# A nanobody at the surface of ribosomal protein uS10

The surface of small ribosomal subunit protein uS10 covered by the starting nanobody combined a set of strands rich in basic side chains with an adjacent, largely hydrophobic loop. All structures and outcomes described here were computed, and none was tested experimentally. Residues are numbered sequentially along each chain, not by an antibody numbering scheme.

Target sequence: MANQRIRIRLKAFDHRLIDQSAREIVETAKRTGAHVKGPIPLPVKKEKFTILISPHVNKDARDQYEIRTHKRLMDIIDPTDKTVDALMKLDLAAGVDVQIKLY

Starting nanobody: QVQLVESGGGLVQAGGSLRLSCAASGRISSDDTMGWFRQAPGKEREFVAVVGEDPSNPDYAHSVKGRFTISRDNAKNTVYLQMNSLKPEDTAVYYCAVIEDDDDTPYQIYWGQGTQVTVSS

Structure prediction before any mutation:
């Protein structure tokens, strides 16, 4: 017999929002009787951009910008119908991308 | 298939240091995340540290930050955990992990068999 799992990936630019959203998901799953593995943080993805500065800026000819993407992974083990329903109704913060897959 | 072999565990007195190693073999992408988790008796397995392809960008559990250092040798597909200032609460089985995460598919985690670390007072 295979246990049903819900695998969740969270992505956000703001680490406070992603951790808050992860906590809400964990609390919701536990209240509905499911067991949670994680959340597991992945290393922050850093994307650097070099932009040529206009001729009217100082003598540093370049500016470097960095976008940081935070990611959290978690599994919900043995979710009930209440678990799935509650997760689908969960109102997570704007700026958190949630991907949910059922096994 | 990924195979993981941990080494370096043992018994140490509080305040001491240990270095764990984990060699990965099989189908490993340099883009995969490698890390360490631990499980104390009667507790759930918990996150300790992870590092991706960029070795300058690790992440740590709050309880080990400043005491543990994760590093990675991509040429050897090996991840290390330097554990300093060890405390009795660090006693656990330490598991190596490789995490495959592609945005289009569910993530996969491959686990080693674990190495025991025991910190005596």

In the starting model, the binder's CDR3 ran along the strands, making backbone hydrogen bonds to target R7 and R9, while its aspartates paired with target R9, K11 and K71. Binder T33, F37, F47, V50 and I99 covered the target loop from I40 to P43. Each step introduced one or two binder mutations into the working design, the best found up to that point, and was judged against it.

## CDR3 and the basic strands

In step 1, T105R left the design essentially unchanged by the score. Threonine and arginine at this CDR3 position made the same hydrogen bond to target R9. Because that bond used the binder's backbone, the side chain probably mattered little in this pose. The starting design was retained.

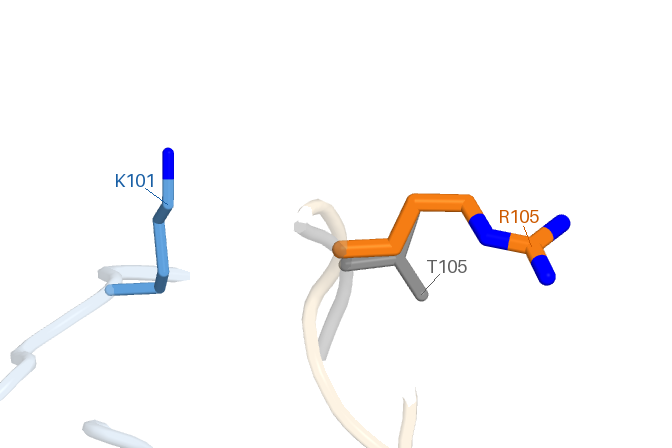
T105R near target K101, with the old side chain in gray, the new one in orange and target residues in blue. Here and below, any dashes link polar atoms that lie close in one sampled model; only those that persist from model to model count as bonds in the text.

Step 2 combined D101Y and D102Y in CDR3 and was disfavored by the calculation. Binder D101 had lain against target R9 and L42 and formed salt bridges with R9 and K71, while D102 had bonded to R9 through its backbone. The variant could not be placed reliably on the target. Lost charge pairing or the bulk of adjacent rings may have been responsible, and neither mutation was kept.

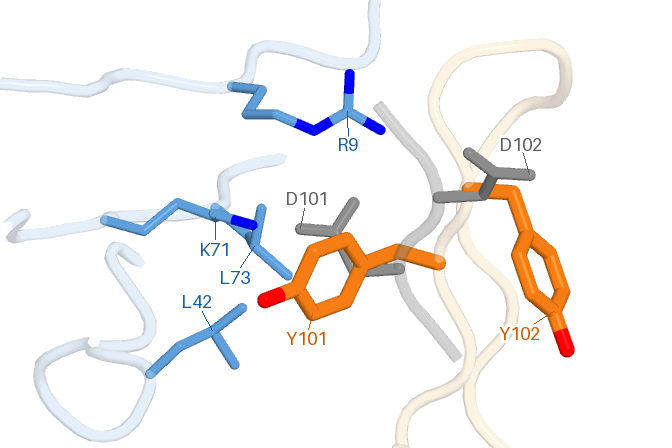
D101Y and D102Y, laid onto the earlier design's pose, with target R9, L42, K71 and L73.

D103Q, in step 3, was far inferior by the score. This CDR3 aspartate had made a backbone hydrogen bond to target R9 and salt bridges with K11 and K71. Glutamine can form hydrogen bonds but is longer and uncharged, and it yielded no dependable pose. The result suggested that this basic patch needed a carboxylate, and the aspartate stayed.

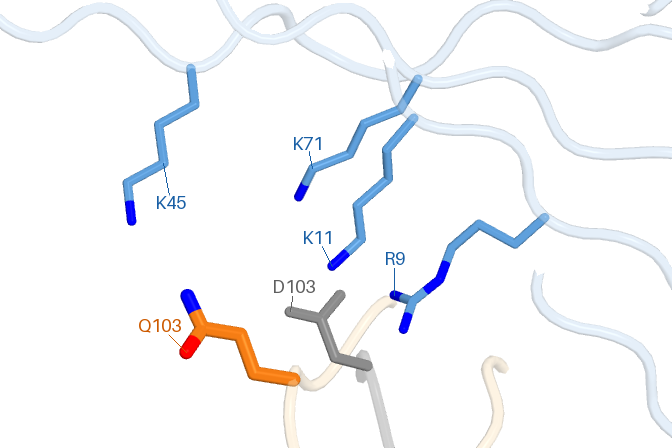
D103Q beside target R9, K11, K45 and K71.

The calculation disfavored step 4, which paired V51F in CDR2 with Y107I in CDR3. Binder V51 had only grazed target P43. Y107 had rested on target R7 and L73 and formed hydrogen bonds with R7, D75 and the M74 backbone. Isoleucine cannot reproduce a tyrosine's polar side-chain contacts, and phenylalanine added bulk, but with the pose uncertain the cause could not be assigned. Both mutations were discarded.

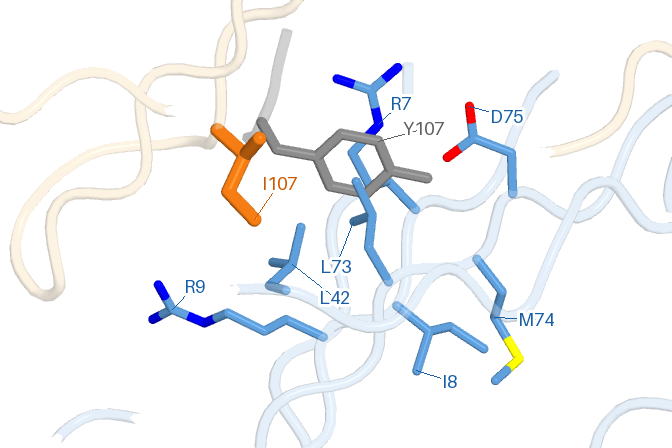
Y107I among target residues including R7, L73, M74 and D75.

Step 5 introduced T105R together with Y107L, and the result was superior by the score. The binder shifted on the target. The backbone at binder position 105 now bonded to target R5 and R7 instead of R9, while L107 settled against target K37, I40 and D75 and made a backbone hydrogen bond to D75. Binder F37 and V50 gained contact with target P41, and S56 bonded to K46. The contacts of binder V50 with target P43 and of I99 with L42 were lost, as was a hydrogen bond from N57 to V44.

Since T105R alone had been neutral, the gain appeared to require the leucine, which could fit between target I40 and the aliphatic part of K37. Whether the arginine also helped was unresolved. The double mutant became the working design.

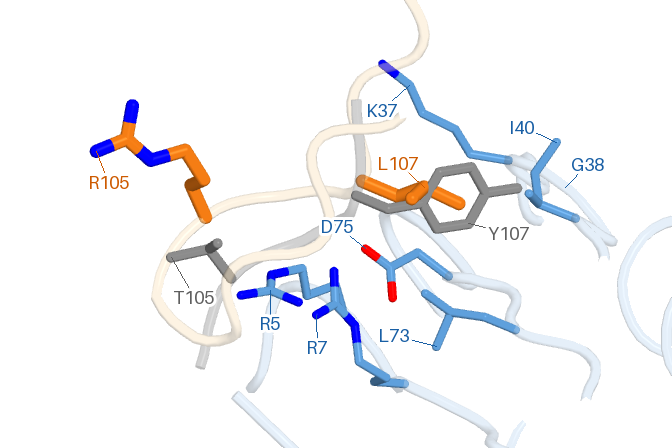
T105R and Y107L, with the old binder laid onto the new pose, near target R5, R7, K37, I40 and D75.

## The target loop and its neighboring strands

G52L in CDR2 and D102E in CDR3 were strongly disfavored by the calculation in step 6. Binder G52 had sat at the fringe of target P43, and D102 had made a backbone hydrogen bond to target R7. No reliable pose emerged, and the pair was dropped. Leucine may have crowded the space left by glycine, although the longer acid at position 102 could also have been at fault.

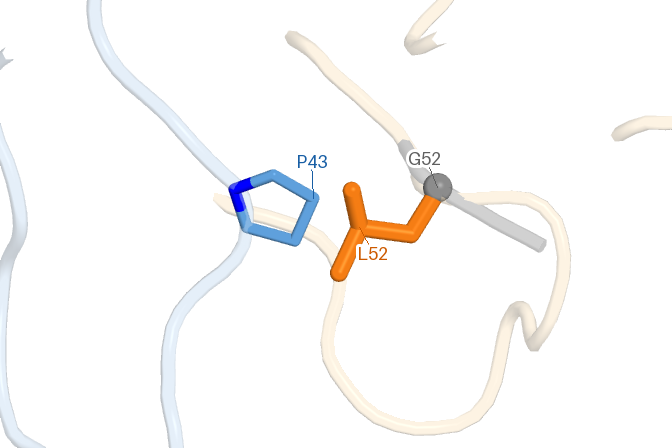
G52L, laid onto the earlier design's pose, next to target P43.

Step 7, T33S in CDR1 with D102S in CDR3, proved superior by the score. Binder S33 kept the contact with target P43, and S102 kept the backbone bond to R7. Binder V50 regained contact with P43, while the bond from S56 to target K46 disappeared. Smaller side chains may have let the target loop sit more snugly, though neither mutation could be credited alone. A negative charge was evidently dispensable at position 102, and both serines were carried forward.

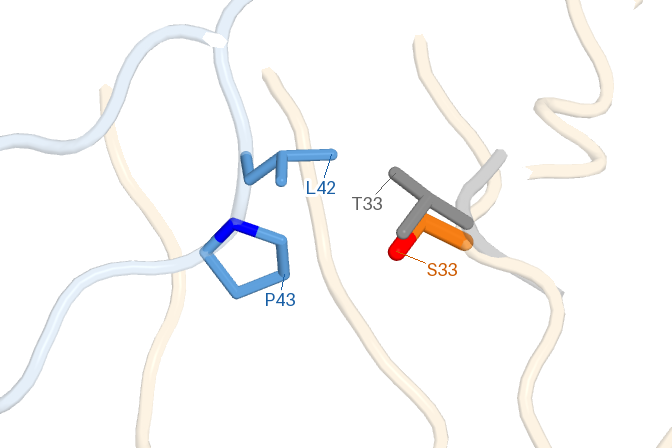
T33S beside target L42 and P43.

In step 8, I99M at the base of CDR3 was far inferior by the score. Methionine touched target I40 just as isoleucine had, but neighboring contacts were lost: binder S33 with target P43, F37 with I40, and V50 with L42. The longer, unbranched side chain seemed to disturb the fit around the loop despite being hydrophobic. Isoleucine was retained.

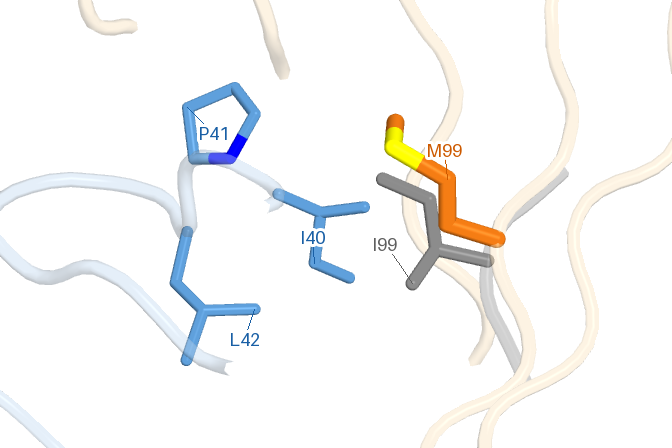
I99M against target I40, P41 and L42.

Step 9 combined I99V and D103L and was heavily disfavored by the calculation. Binder I99 had contacted target I40. In the shifted pose, binder D103 had formed salt bridges with target R7 and R9, a backbone bond to R5, and both a hydrogen bond and a close contact with target Y103. The variant had no well-defined pose and was rejected. Leucine's inability to pair with the arginines was a plausible cause, consistent with D103Q, but the shorter valine may have contributed.

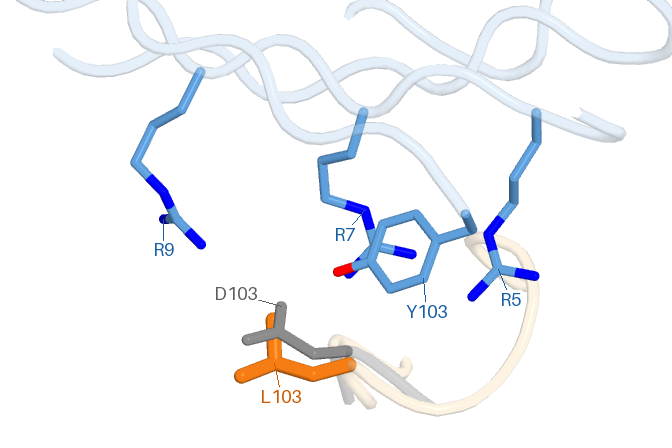
D103L among target R5, R7, R9 and Y103.

I109L, near the end of CDR3, made step 10 far inferior by the score. Isoleucine had lain against target I40, whereas the leucine variant could not be positioned with confidence. The two residues are isomers, so side-chain shape or backbone preference probably mattered more than hydrophobicity. The mutation was not kept.

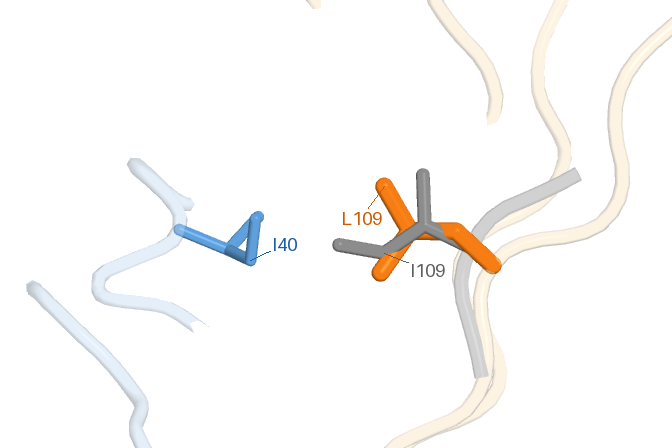
I109L next to target I40.

## CDR contacts across both surfaces

The calculation strongly disfavored the CDR3 mutations P106I and L107Y in step 11. Binder P106 had rested on target R5, and L107 on K37, I40, L73 and D75. The modelled placement became unreliable. Removing proline may have loosened CDR3, and tyrosine may have been ill suited to the leucine's site, but this step could not separate the two effects. The working design was unchanged.

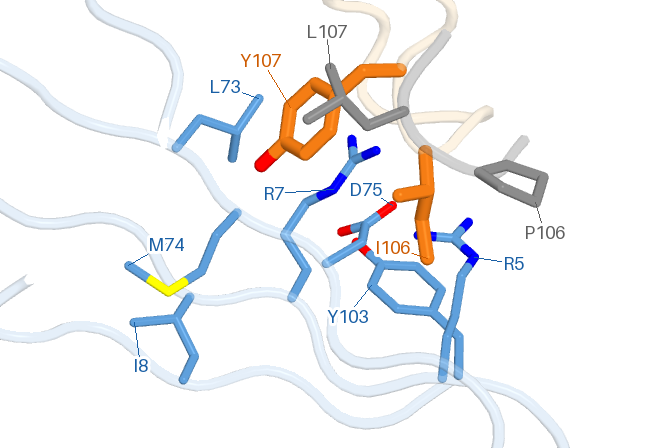
P106I and L107Y, laid onto the earlier design's pose, with target R5, R7, L73, D75 and Y103.

Step 12, G52E with I99L, was much inferior by the score. The binder adopted a different pose. Where G52 had only brushed target P43, E52 lay against V44, bonded to its backbone and formed a salt bridge with K46. Binder L99 contacted target P43 instead of I40. The new polar contacts apparently did not compensate for leaving the previous arrangement, and both mutations were set aside.

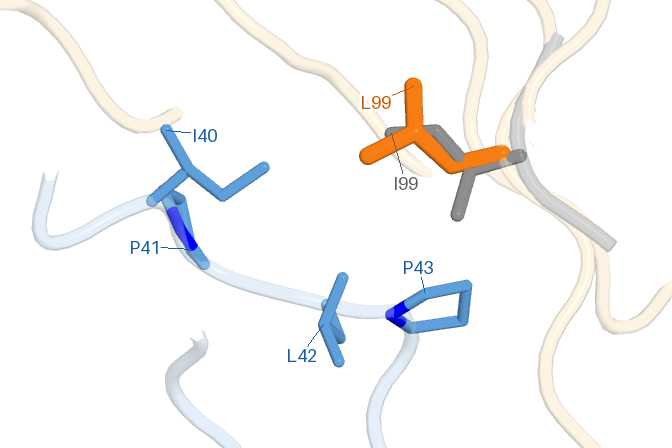
I99L, with the old binder laid onto the new pose, along target I40, P41, L42 and P43.

In step 13, N57Y in CDR2 and D103Y in CDR3 were strongly disfavored by the calculation. Binder N57 had shared a backbone-to-backbone hydrogen bond with target V44, and D103 had paired with target R7 and R9. No trustworthy pose remained, and neither tyrosine was kept. Like the other replacements of D103, this one removed the carboxylate, although a contribution from N57Y could not be excluded.

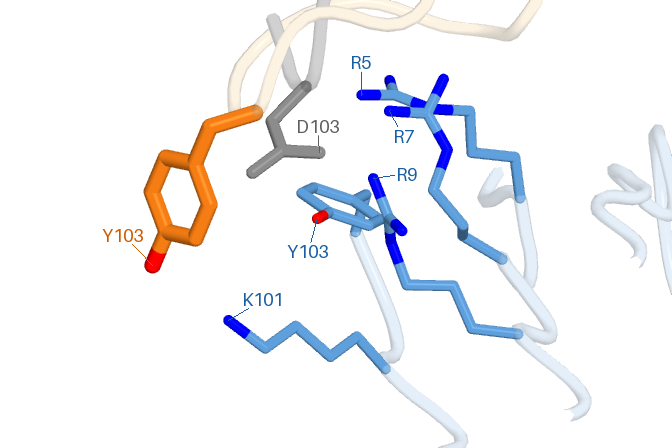
D103Y near target R5, R7, R9, K101 and Y103.

I109V was favored by the calculation in step 14. Valine touched target I40 as isoleucine had, so the contacts alone did not explain the gain. Valine shares isoleucine's branching at the beta carbon, which leucine lacks, suggesting that a compact, beta-branched residue suited this position. The mutation entered the working design.

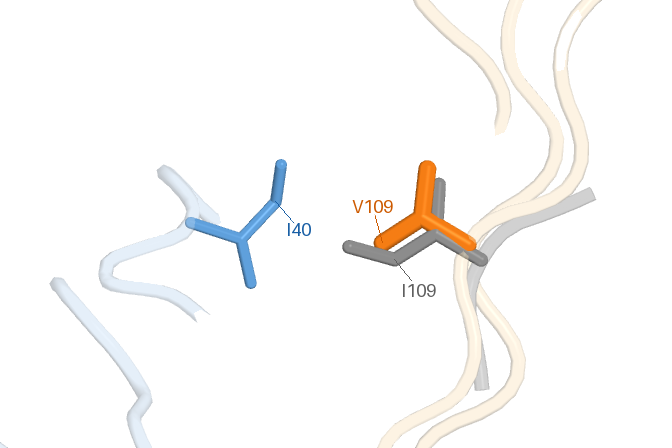
I109V next to target I40.

Step 15 paired S33M in CDR1 with R105Y in CDR3 and was far inferior by the score. Binder S33 had contacted target P43, and the R105 backbone had bonded to target R5 and R7. The variant's position was uncertain. Methionine may have been too large beside P43, or the ring may have disturbed the CDR3 backbone. Both were discarded.

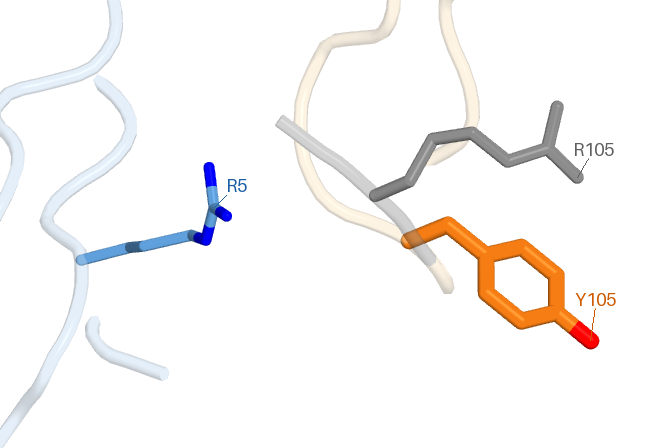
R105Y beside target R5.

In step 16, the reversion L107Y was strongly disfavored by the calculation. Leucine had nestled among target K37, I40, L73 and D75, with a backbone bond to D75, and restoring tyrosine left no reliable pose. This single mutation isolated the importance of leucine in the working design: the ring accommodated at the start apparently did not suit the shifted interface. Leucine was retained.

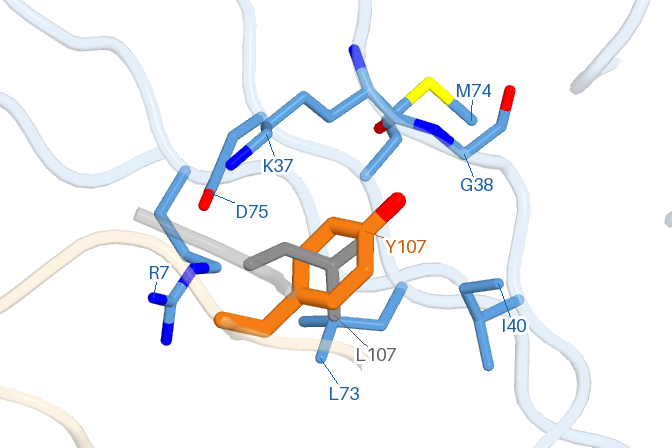
L107Y among target residues including K37, I40, L73 and D75.

## The assembled interface

The best design, from step 14, carried T33S, D102S, T105R, Y107L and I109V. It was far superior to the starting nanobody by the score, although its interface was predicted with only moderate confidence.

Final nanobody: QVQLVESGGGLVQAGGSLRLSCAASGRISSDDSMGWFRQAPGKEREFVAVVGEDPSNPDYAHSVKGRFTISRDNAKNTVYLQMNSLKPEDTAVYYCAVIEDSDDRPLQVYWGQGTQVTVSS

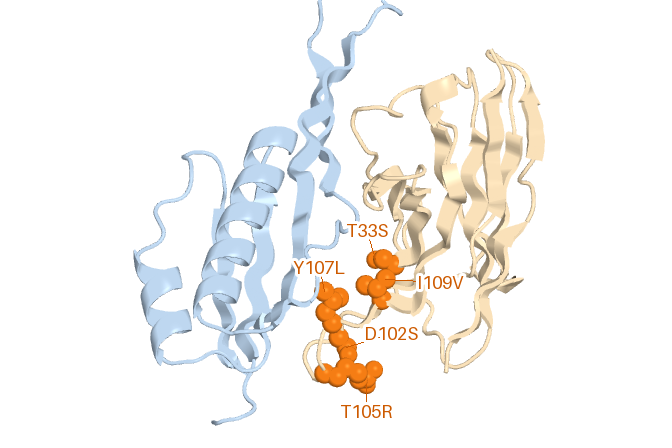
The whole final complex, with the target in pale blue, the binder in pale orange and the side chains that differ from the start as orange spheres.

On the target's strands, the predictions favored an aspartate at binder position 103, paired with target R7 and R9, within a CDR3 whose backbone bonded to R5 and R7. Positions 102 and 105 made their hydrogen bonds through the backbone, and serine was sufficient at 102. Binder D59 added a salt bridge with target R72, while binder K65 lay near the like charge of target R68; neither position was varied.

Around target I40, the predictions favored precisely shaped aliphatic side chains: isoleucine at binder position 99, leucine at 107 and valine at 109. Binder F37, F47, V50 and a small residue at 33 covered the loop through P43, and N57 bonded to the V44 backbone.

The changes to avoid, by these predictions, were loss of the charge at binder position 103, methionine at 99, tyrosine at 107 in the shifted pose, and leucine at 109. Variants that enlarged G52 or introduced aromatic residues into the middle of CDR3 were also disfavored, though always with a second mutation present.